Fitting a minibinder to a HIRAN domain-containing protein

A phenylalanine on a β-strand anchors this site on a HIRAN domain-containing protein from Alkalibacterium, with two tyrosines close by and a stretch of loop to one side. Against it lies a helical minibinder of 78 residues.

The target: MGLFDIFKSKKSDSVSRDSSKSESSDEYAVKHELQITDKDLKADEETVDKIVEQMVEEDPFKNFYSGKTKDDFTPLLKQAFKYETITTVNVDFVNKAKGKTLVKIENITLGYLPEELAKTVQSYQDSYLLTAFVYVTGGPYMMYDRKQDAVIEDEVPFGLNIYVQFT

The starting binder: MIRKIIEAIREALEFLPPEYEEEKERVEKALREIGENPDKVTKKDLKDALLELVKIFFKEKEPEILAIILFAVEKIKQ

Predicted starting complex, target first:
Amino acid sequence: MGLFDIFKSKKSDSVSRDSSKSESSDEYAVKHELQITDKDLKADEETVDKIVEQMVEEDPFKNFYSGKTKDDFTPLLKQAFKYETITTVNVDFVNKAKGKTLVKIENITLGYLPEELAKTVQSYQDSYLLTAFVYVTGGPYMMYDRKQDAVIEDEVPFGLNIYVQFT
Amino acid sequence: MIRKIIEAIREALEFLPPEYEEEKERVEKALREIGENPDKVTKKDLKDALLELVKIFFKEKEPEILAIILFAVEKIKQ
């Protein structure tokens, strides 16, 4: 939730920055960016949980809670999710018949992109290289509870944020 | 191909903020070992290094540097 909010505000503003002229190599210029979620694909909860399990197993760093312990949570650092740093680059967008695009993460099928999103992705792939990576969202978390003046632990359902660049 | 991947990693390392000195040293050590034994490079070793950089540059909001890293990932997938 907290990391998602920071990312959301910054990425929504990137459209104007994507039009800016970078003096770096043209082969690395980012032309388009998309953020896709498991909810956009209407993926079922069991499939999301299975993908999260595999992502955690395969992540060599397993930096749970971003390396924080209970002592690190204060009114200023309110919350951290256990799996908020868990990431994979093992993401595949597979174009199928009738303009469909299948998404696989860690070799597990997540689902098909919605029709409009599949059109957008395929349109960008005509000119640009698609790259992507995935973060885990939700799950177990710790937070500072002002009423108790203490750290509490709870959880929310897992999700997946799929970040896509076209270059 | 491995040479281009190593060059991409080295380029990205030049943009690491100072607080990532431990991560930089870890990746540089991995690159040095690869340079000494280039025929023994595994895809997993390179992928792990690239994944660490993906996490850093995503957090630091550096999409152009991230593109370099993800391009290297695509070469490994090949």
């Amino acid at each position: 939730m907290g990391l998602f909010d920071i990312f959301k505000s910054k990425k929504s503003d990137s459209v104007s920055r994507d039009s800016s002229k970078s003096e770096s190599s043209d082969e690395y210029a980012v032309k388009h960016e998309l953020q896709i979620t498991d909810k956009d694909l209407k993926a079922d909860e069991e499939t999301v949980d299975k993908i999260v399990e595999q992502m955690v197993e395969e992540d060599p760093f397993k930096n749970f809670y971003s390396g924080k312990t209970k002592d690190d949570f204060t009114p200023l650092l309110k919350q951290a999710f256990k799996y908020e740093t868990i990431t994979t680059v093992n993401v595949d967008f597979v174009n199928k018949a009738k303009g469909k695009t299948l998404v696989k993460i860690e070799n597990i099928t997540l689902g098909y992109l919605p029709e409009e999103l599949a059109k957008t992705v395929q349109s960008y792939q005509d000119s640009y290289l698609l790259t992507a990576f995935v973060y885990v969202t939700g799950g177990p978390y710790m937070m500072y509870d002002r009423k108790q003046d203490a750290v509490i632990e709870d959880e929310v359902p897992f999700g997946l944020n799929i970040y896509v660049q076209f270059t | 191909m491995i040479r281009k991947i190593i060059e991409a990693i080295r380029e990205a390392l030049e943009f690491l903020p100072p607080e990532y000195e431990e991560e930089k040293e870890r990746v540089e050590k991995a690159l040095r070992e690869i340079g000494e034994n280039p025929d023994k490079v595994t895809k997993k070793d390179l992928k792990d290094a690239l994944l660490e950089l993906v996490k850093i540059f995503f957090k630091e909001k550096e999409p152009e540097i991230l593109a370099i890293i993800l391009f290297a990932v695509e070469k490994i997938k090949q």

That phenylalanine is the target's Phe133, and the binder meets it with Val54, Phe58, Leu66 and Leu70, from its third and fourth helices. All the structures and binding effects here are computed, and none has been measured. Each variant is built on the best design so far, the template, and compared with it. Mutations are always in the binder.

1. Is the binder improved by Ala8→Ile, at a first-helix position with no lasting hold on the target? It appears so: predicted binding improves, and this variant becomes the template. Ile8 makes no steady contact either, so its contacts don't explain the gain. Elsewhere, the binder's Arg26 now reaches the target's Phe61, while Leu70 leaves the target's Phe133.

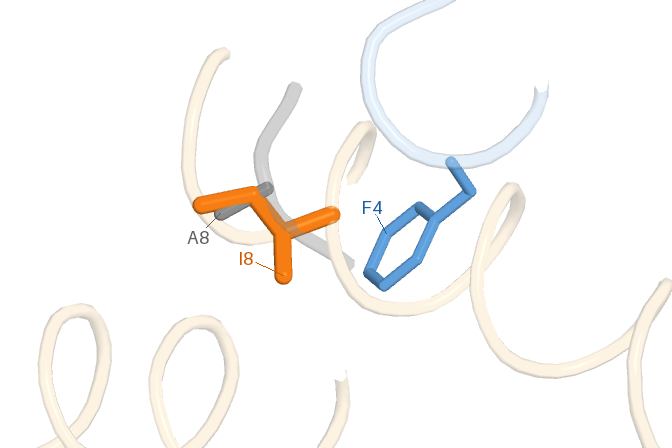
Ala8→Ile near the target's Phe4, with the old side chain in gray, the new one in orange and target residues in blue. Dashes in these pictures mark polar contacts in a single prediction; some don't hold up in repeat predictions, and the text doesn't count them.

2. Would the Leu51→Glu/Glu64→Pro/Ile65→Leu variant outcompete the template? Leu51 rests on the target's Thr87 and Thr88, while the other two have no steady partner. No, it is predicted to lose badly. Pro64 and Leu65 both reach the target's Phe7, but Glu51 lands by its Val89 and close to its Asp59. Repulsion between the two acids is a likely cost, though the other mutations may contribute.

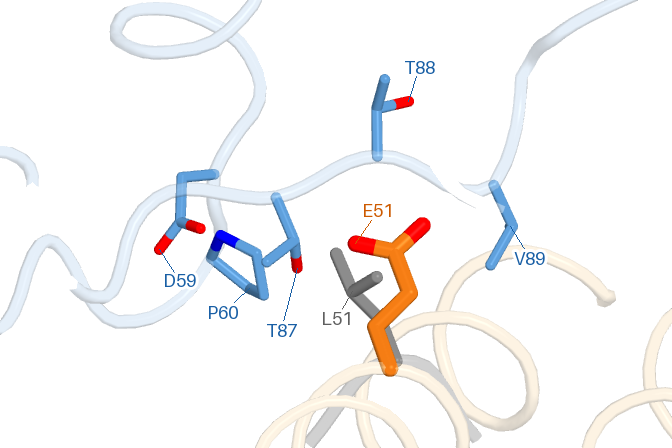
Leu51→Glu with the target's Asp59, Pro60, Thr87, Thr88 and Val89.

3. Would the binder bind better or worse after Glu7→Ala/Ile68→Ser? Glu7 stays clear of the target, and Ile68 leans on the target's Phe7. Worse, the prediction says. Ala7 is also out of contact, and Ser68 only grazes the target's Tyr28. A small polar side chain is probably a poor substitute for isoleucine among aromatic rings, although the mutations are not tested separately.

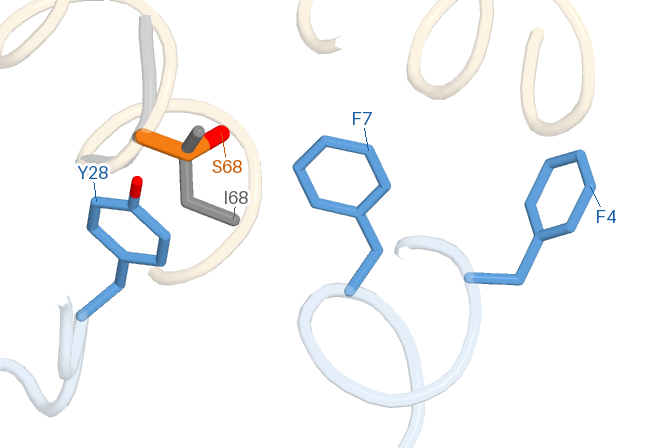
Ile68→Ser with the target's Phe4, Phe7 and Tyr28.

4. Does Glu74→Pro improve the binder? Glu74, in the fourth helix, lies against the target's Thr131. It appears not; predicted binding worsens sharply. Pro74 loses that contact, and the binder's Lys77 loses its hydrogen bond to the backbone of the target's Val89. Proline cannot donate the backbone hydrogen bond a helix needs, so it probably distorts this stretch.

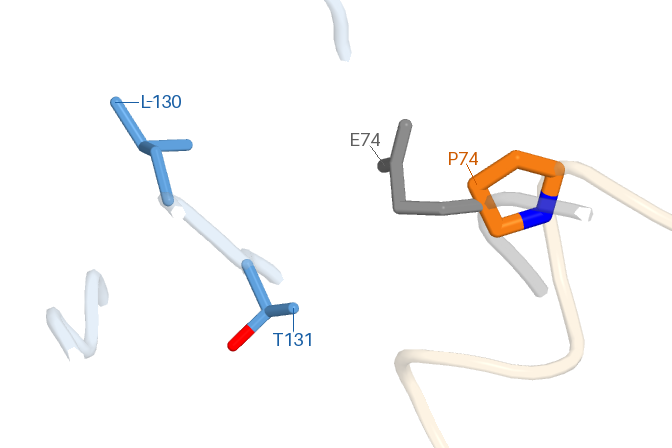
Glu74→Pro beside the target's Leu130 and Thr131.

5. Would Glu52→Val/Phe71→His outcompete the template? Glu52 touches the target's Phe61, and Phe71 its Leu129. Yes, it is predicted to, and both mutations are carried forward. Val52 only brushes Phe61, while His71 keeps Leu129, meets the target's Tyr28 and hydrogen-bonds to its Thr167. A ring that can both pack and hydrogen-bond seems to suit this partly polar spot, but Val52 may share the credit.

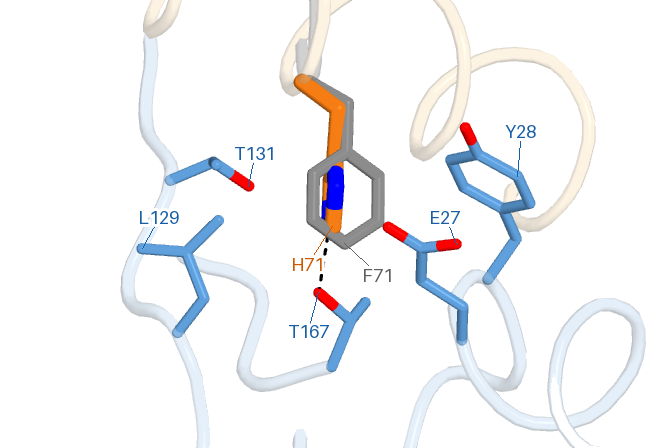
Phe71→His among the target's Glu27, Tyr28, Leu129, Thr131 and Thr167.

6. Is binding better or worse after Leu51→Val/Glu62→Ala/Ala67→Leu? Leu51 covers the target's Pro60, Thr87 and Thr88, Glu62 has no steady partner, and Ala67 skims its Tyr28, Val30, Gln165 and Thr167. Far worse, as modelled. Val51 trades Thr88 for Val89, and Ala62 stays free. Leu67 presses on the target's Tyr28, Ala29, Val30 and Thr167, while the binder's Pro63 loses its backbone hydrogen bond to Gln165. The leucine may wedge the surfaces apart, or valine may be too short at 51.

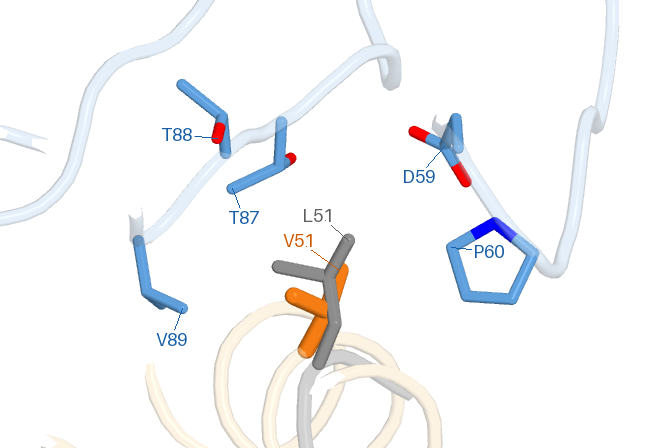
Leu51→Val with the target's Asp59, Pro60, Thr87, Thr88 and Val89.

7. Is the binder improved by Glu11→Leu/Phe15→Tyr/Phe58→Leu? Glu11 hydrogen-bonds to the backbone of the target's Leu3 and touches its Phe4. Phe15 meets the target's Phe4 and Lys8, and Phe58 its Phe133, Tyr135 and Tyr163. It appears not; computed binding falls steeply. Leu11 touches Phe4 and Phe7 without the hydrogen bond, and Tyr15 shifts to the target's Phe7, Lys10 and Lys11. Leu58 keeps the same partners. A displaced target N-terminus could be responsible, as could losing the ring at 58.

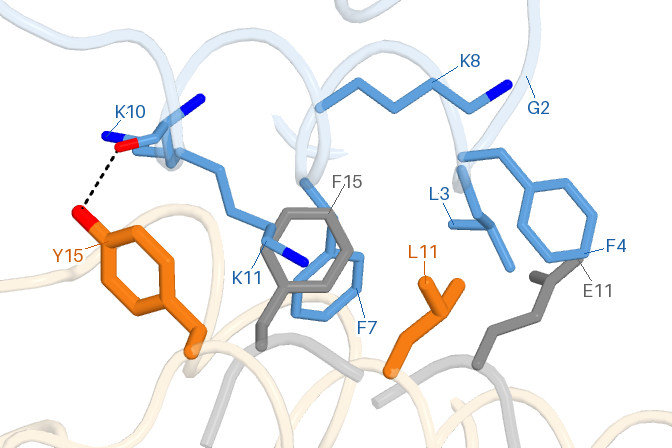
Phe15→Tyr and Glu11→Leu along the target's N-terminus, including Leu3, Phe4, Phe7, Lys8, Lys10 and Lys11.

8. Would the Glu62→Trp/Glu74→Ser variant outcompete the template? Glu62 sits in a loop, out of contact, and Glu74 rests on the target's Thr131. Plausibly not; they are predicted to be evenly matched, so the template stays. Trp62 finds the target's Phe7, and Ser74 lightly brushes its Leu129 and Thr131. Unless a gain masks a loss, glutamate is dispensable at 74, which suggests the earlier trouble came from proline itself.

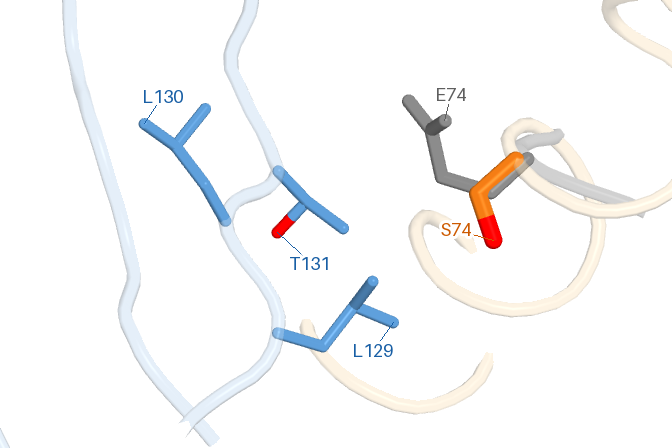
Glu74→Ser beside the target's Leu129, Leu130 and Thr131.

9. Would the binder fare better or worse with Phe15→Leu/Phe58→His/Ile76→Val? Phe15 contacts the target's Phe4 and Lys8, Phe58 its Phe133, Tyr135 and Tyr163, and Ile76 nothing steadily. Better, by prediction, and this is the new template. Leu15 adds the target's Phe7, His58 keeps the aromatic partners, and Val76 stays out of contact. The binder's Lys44 also gains a salt bridge to the target's Glu58. A smaller, more polar ring may suit the tyrosines, but the credit cannot be assigned from this variant.

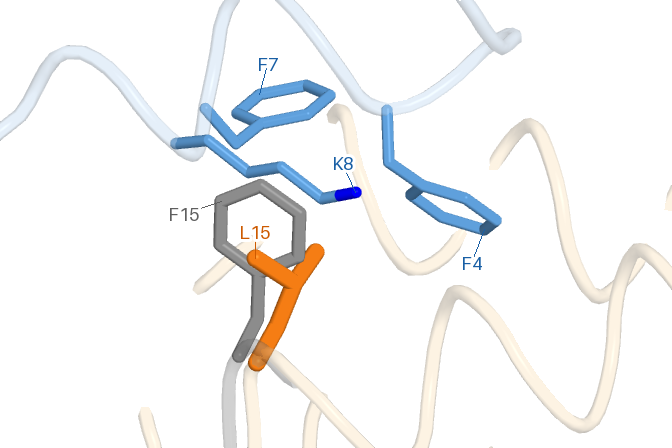
Phe15→Leu with the target's Phe4, Phe7 and Lys8.

10. Does Leu15→Trp/Val54→Ala/Ile69→Val improve the binder? Leu15 nestles against the target's Phe4, Phe7 and Lys8, Val54 touches its Phe133, and Ile69 has no steady contact. It appears not; the prediction is much worse. Trp15 moves to the target's Phe7, Lys10 and Lys11, just as tyrosine did. Ala54 hardly reaches Phe133, Val69 remains free, and the binder's Lys55 loses its salt bridge to the target's Asp59. Too much bulk at 15 and too little at 54 are both plausible causes.

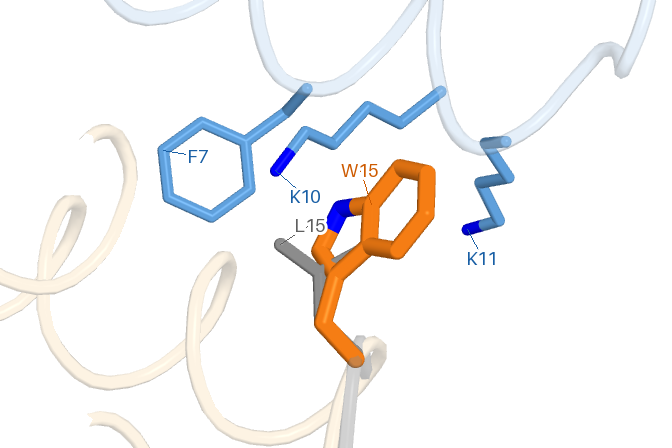
Leu15→Trp with the target's Phe7, Lys10 and Lys11, the old binder laid onto the new pose.

11. Would His71→Arg outcompete the template? His71 lies against the target's Tyr28 and Leu129 and hydrogen-bonds to its Thr167. Plausibly not; the two look level in the prediction, and histidine stays. Arg71 keeps those partners and adds a salt bridge to the target's Glu27, plus hydrogen bonds to the backbone of Glu27 and Thr167. The cost of dehydrating and pinning down a long, charged side chain may cancel their benefit.

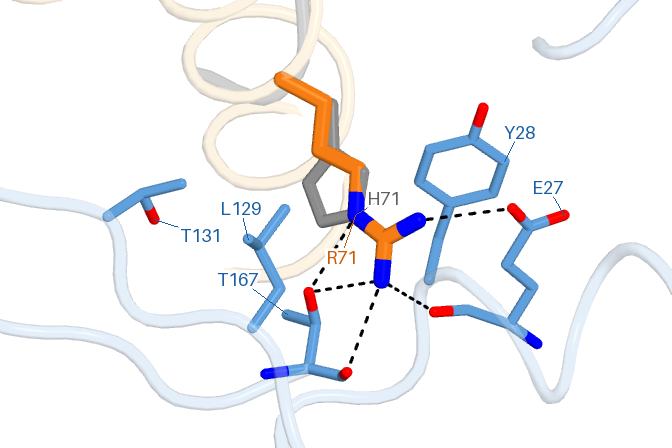
His71→Arg among the target's Glu27, Tyr28, Leu129, Thr131 and Thr167.

12. Is binding better or worse after Leu15→Phe, which restores the original residue where leucine meets the target's Phe4, Phe7 and Lys8? Neither; it is expected to be similar, and Leu15 remains. Phenylalanine touches the same residues, so either hydrophobic side chain seems to fit. The gain in variant 9 therefore probably owes more to His58, Val76 or both.

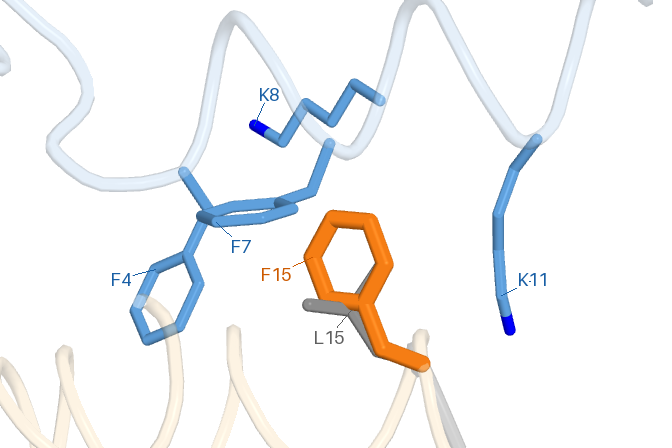
Leu15→Phe with the target's Phe4, Phe7, Lys8 and Lys11.

13. Is the binder improved by Ile8→Asn/Ile65→Val? In this template, Ile8 touches the target's Leu3 and Phe4, and Ile65 its Phe4 and Phe7. It appears not; modelled binding drops heavily. Val65 keeps both rings, while Asn8 holds only Leu3. Asparagine is polar and a poor helix former, which makes it the likelier culprit, though the shorter valine may add to the loss.

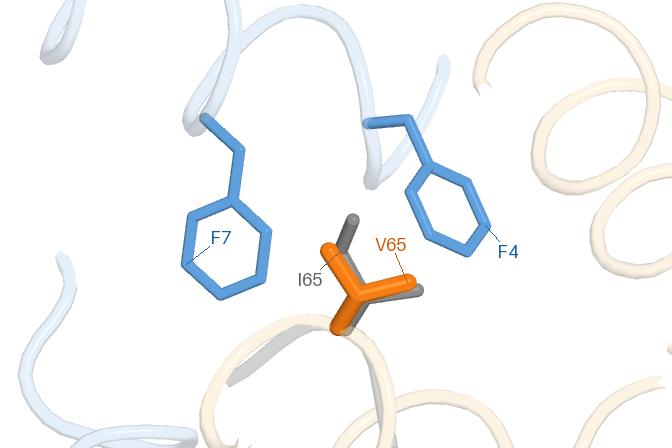
Ile65→Val against the target's Phe4 and Phe7.

14. Would Glu11→Asp/Lys47→Glu/Ile65→Lys outcompete the template? Glu11 bonds to the target's Leu3 backbone and touches its Phe4, Lys47 hydrogen-bonds to its Asn90, and Ile65 meets its Phe4 and Phe7. Plausibly not; the prediction is a draw, and nothing is kept. Asp11 retains only Phe4, and Glu47 lets go of the target. Lys65 still contacts both rings, presumably through its hydrocarbon stem. Neither lost hydrogen bond looks essential.

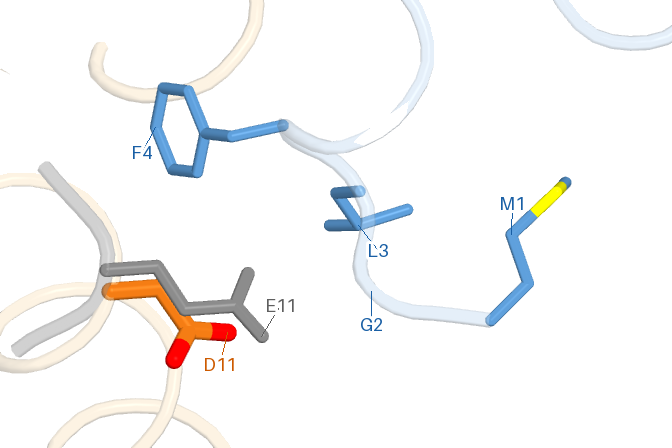
Glu11→Asp near the target's Met1, Gly2, Leu3 and Phe4.

15. Would the binder bind better or worse after Ile69→Val, at a position with no steady target contact? Neither, according to the prediction, so Ile69 stays. Val69 is out of contact too. Since this mutation looks harmless alone, the loss in variant 10 probably comes from Trp15, Ala54 or the pair.

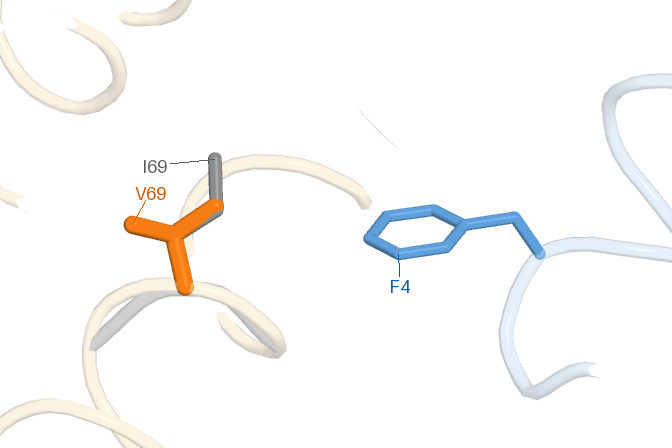
Ile69→Val, shown with the target's Phe4.

16. Does Leu70→Ala/Lys77→His improve the binder? Leu70 spans the target's Thr131 and Phe133, and Lys77 hydrogen-bonds to the backbone of its Val89 and Val91. It appears not; binding is predicted to be far weaker. Ala70 reaches only Thr131, and His77 bonds only to Val89. Both replacements are shorter, so a gap over Phe133 and a looser hold on the backbone could each contribute.

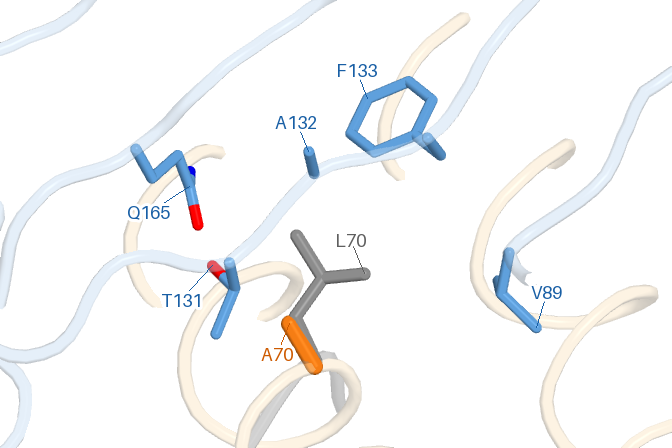
Leu70→Ala with the target's Val89, Thr131, Ala132, Phe133 and Gln165.

17. Would Glu11→Lys outcompete the template, in which Glu11 bonds to the target's Leu3 backbone and touches its Phe4? Plausibly not; they are computed to be about equal, and Glu11 is retained. Lys11 gives up the hydrogen bond and lies against the target's Phe4 and Phe7, while the binder's Ile8, Ala12 and Leu15 all leave Phe4. The target's N-terminus seems able to rearrange, and to accept either charge here.

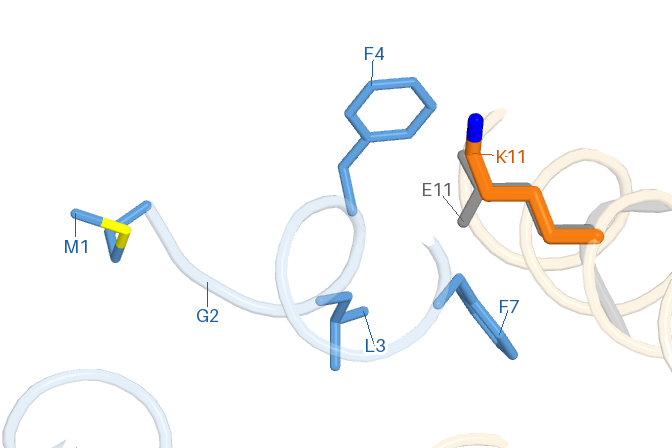
Glu11→Lys with the target's Met1, Gly2, Leu3, Phe4 and Phe7.

18. Is binding better or worse after Asp48→Thr, where aspartate rests against the target's Pro60? Worse, as predicted, so the template stands. Thr48 still touches Pro60, and the contacts offer no clear explanation. The lost charge may matter, or the branched threonine may sit less comfortably in the third helix.

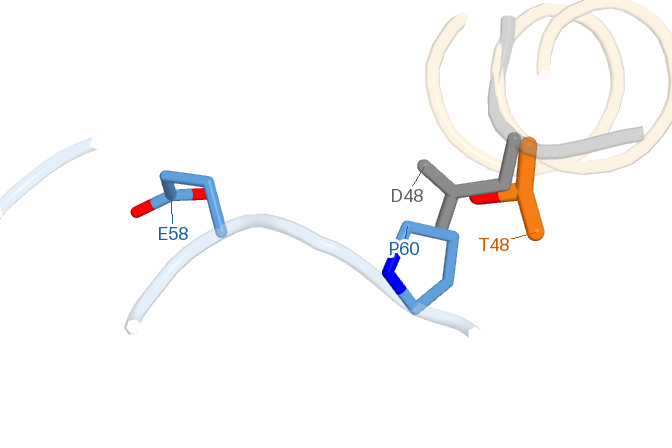
Asp48→Thr near the target's Glu58 and Pro60.

The best design is variant 9, which carries Ala8→Ile/Phe15→Leu/Glu52→Val/Phe58→His/Phe71→His/Ile76→Val. It is predicted to bind far better than the starting binder, and its interface is modelled with confidence.

Its sequence: MIRKIIEIIREALELLPPEYEEEKERVEKALREIGENPDKVTKKDLKDALLVLVKIFHKEKEPEILAIILHAVEKVKQ

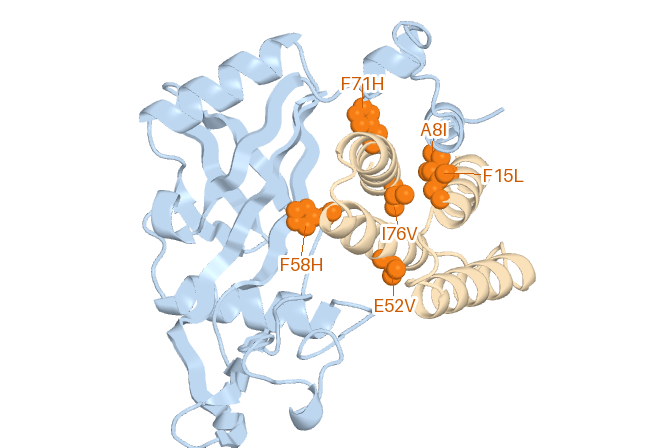
The final complex, with the target in pale blue, the binder in pale orange and the side chains that differ from the start as orange spheres.

What does this target want? Allowing that many mutations are only seen in combination, the predictions favor hydrophobic cover for its Phe133 from the binder's Val54, Leu66 and Leu70, with histidine at 58 beside the target's tyrosines. At 71, they favor a side chain that both packs against the target's Tyr28 and Leu129 and hydrogen-bonds to its Thr167, and histidine or arginine will do. Along the target's loops, they favor keeping the binder's Asp48 and Leu51 by Pro60, Lys55 paired with Asp59, and Lys77 reaching the backbone of Val89 and Val91.

For the target's greasy N-terminus, the predictions favor isoleucine at binder positions 8 and 68, and leucine or phenylalanine at 15. Positions 11, 47, 62 and 69 look more forgiving. The clearest things to avoid are proline at 74 and threonine at 48. Combined mutations also warn against an acid or a shorter side chain at 51, alanine at 54 or 70, bulk at 67, tyrosine or tryptophan at 15, and small polar residues at 8 or 68.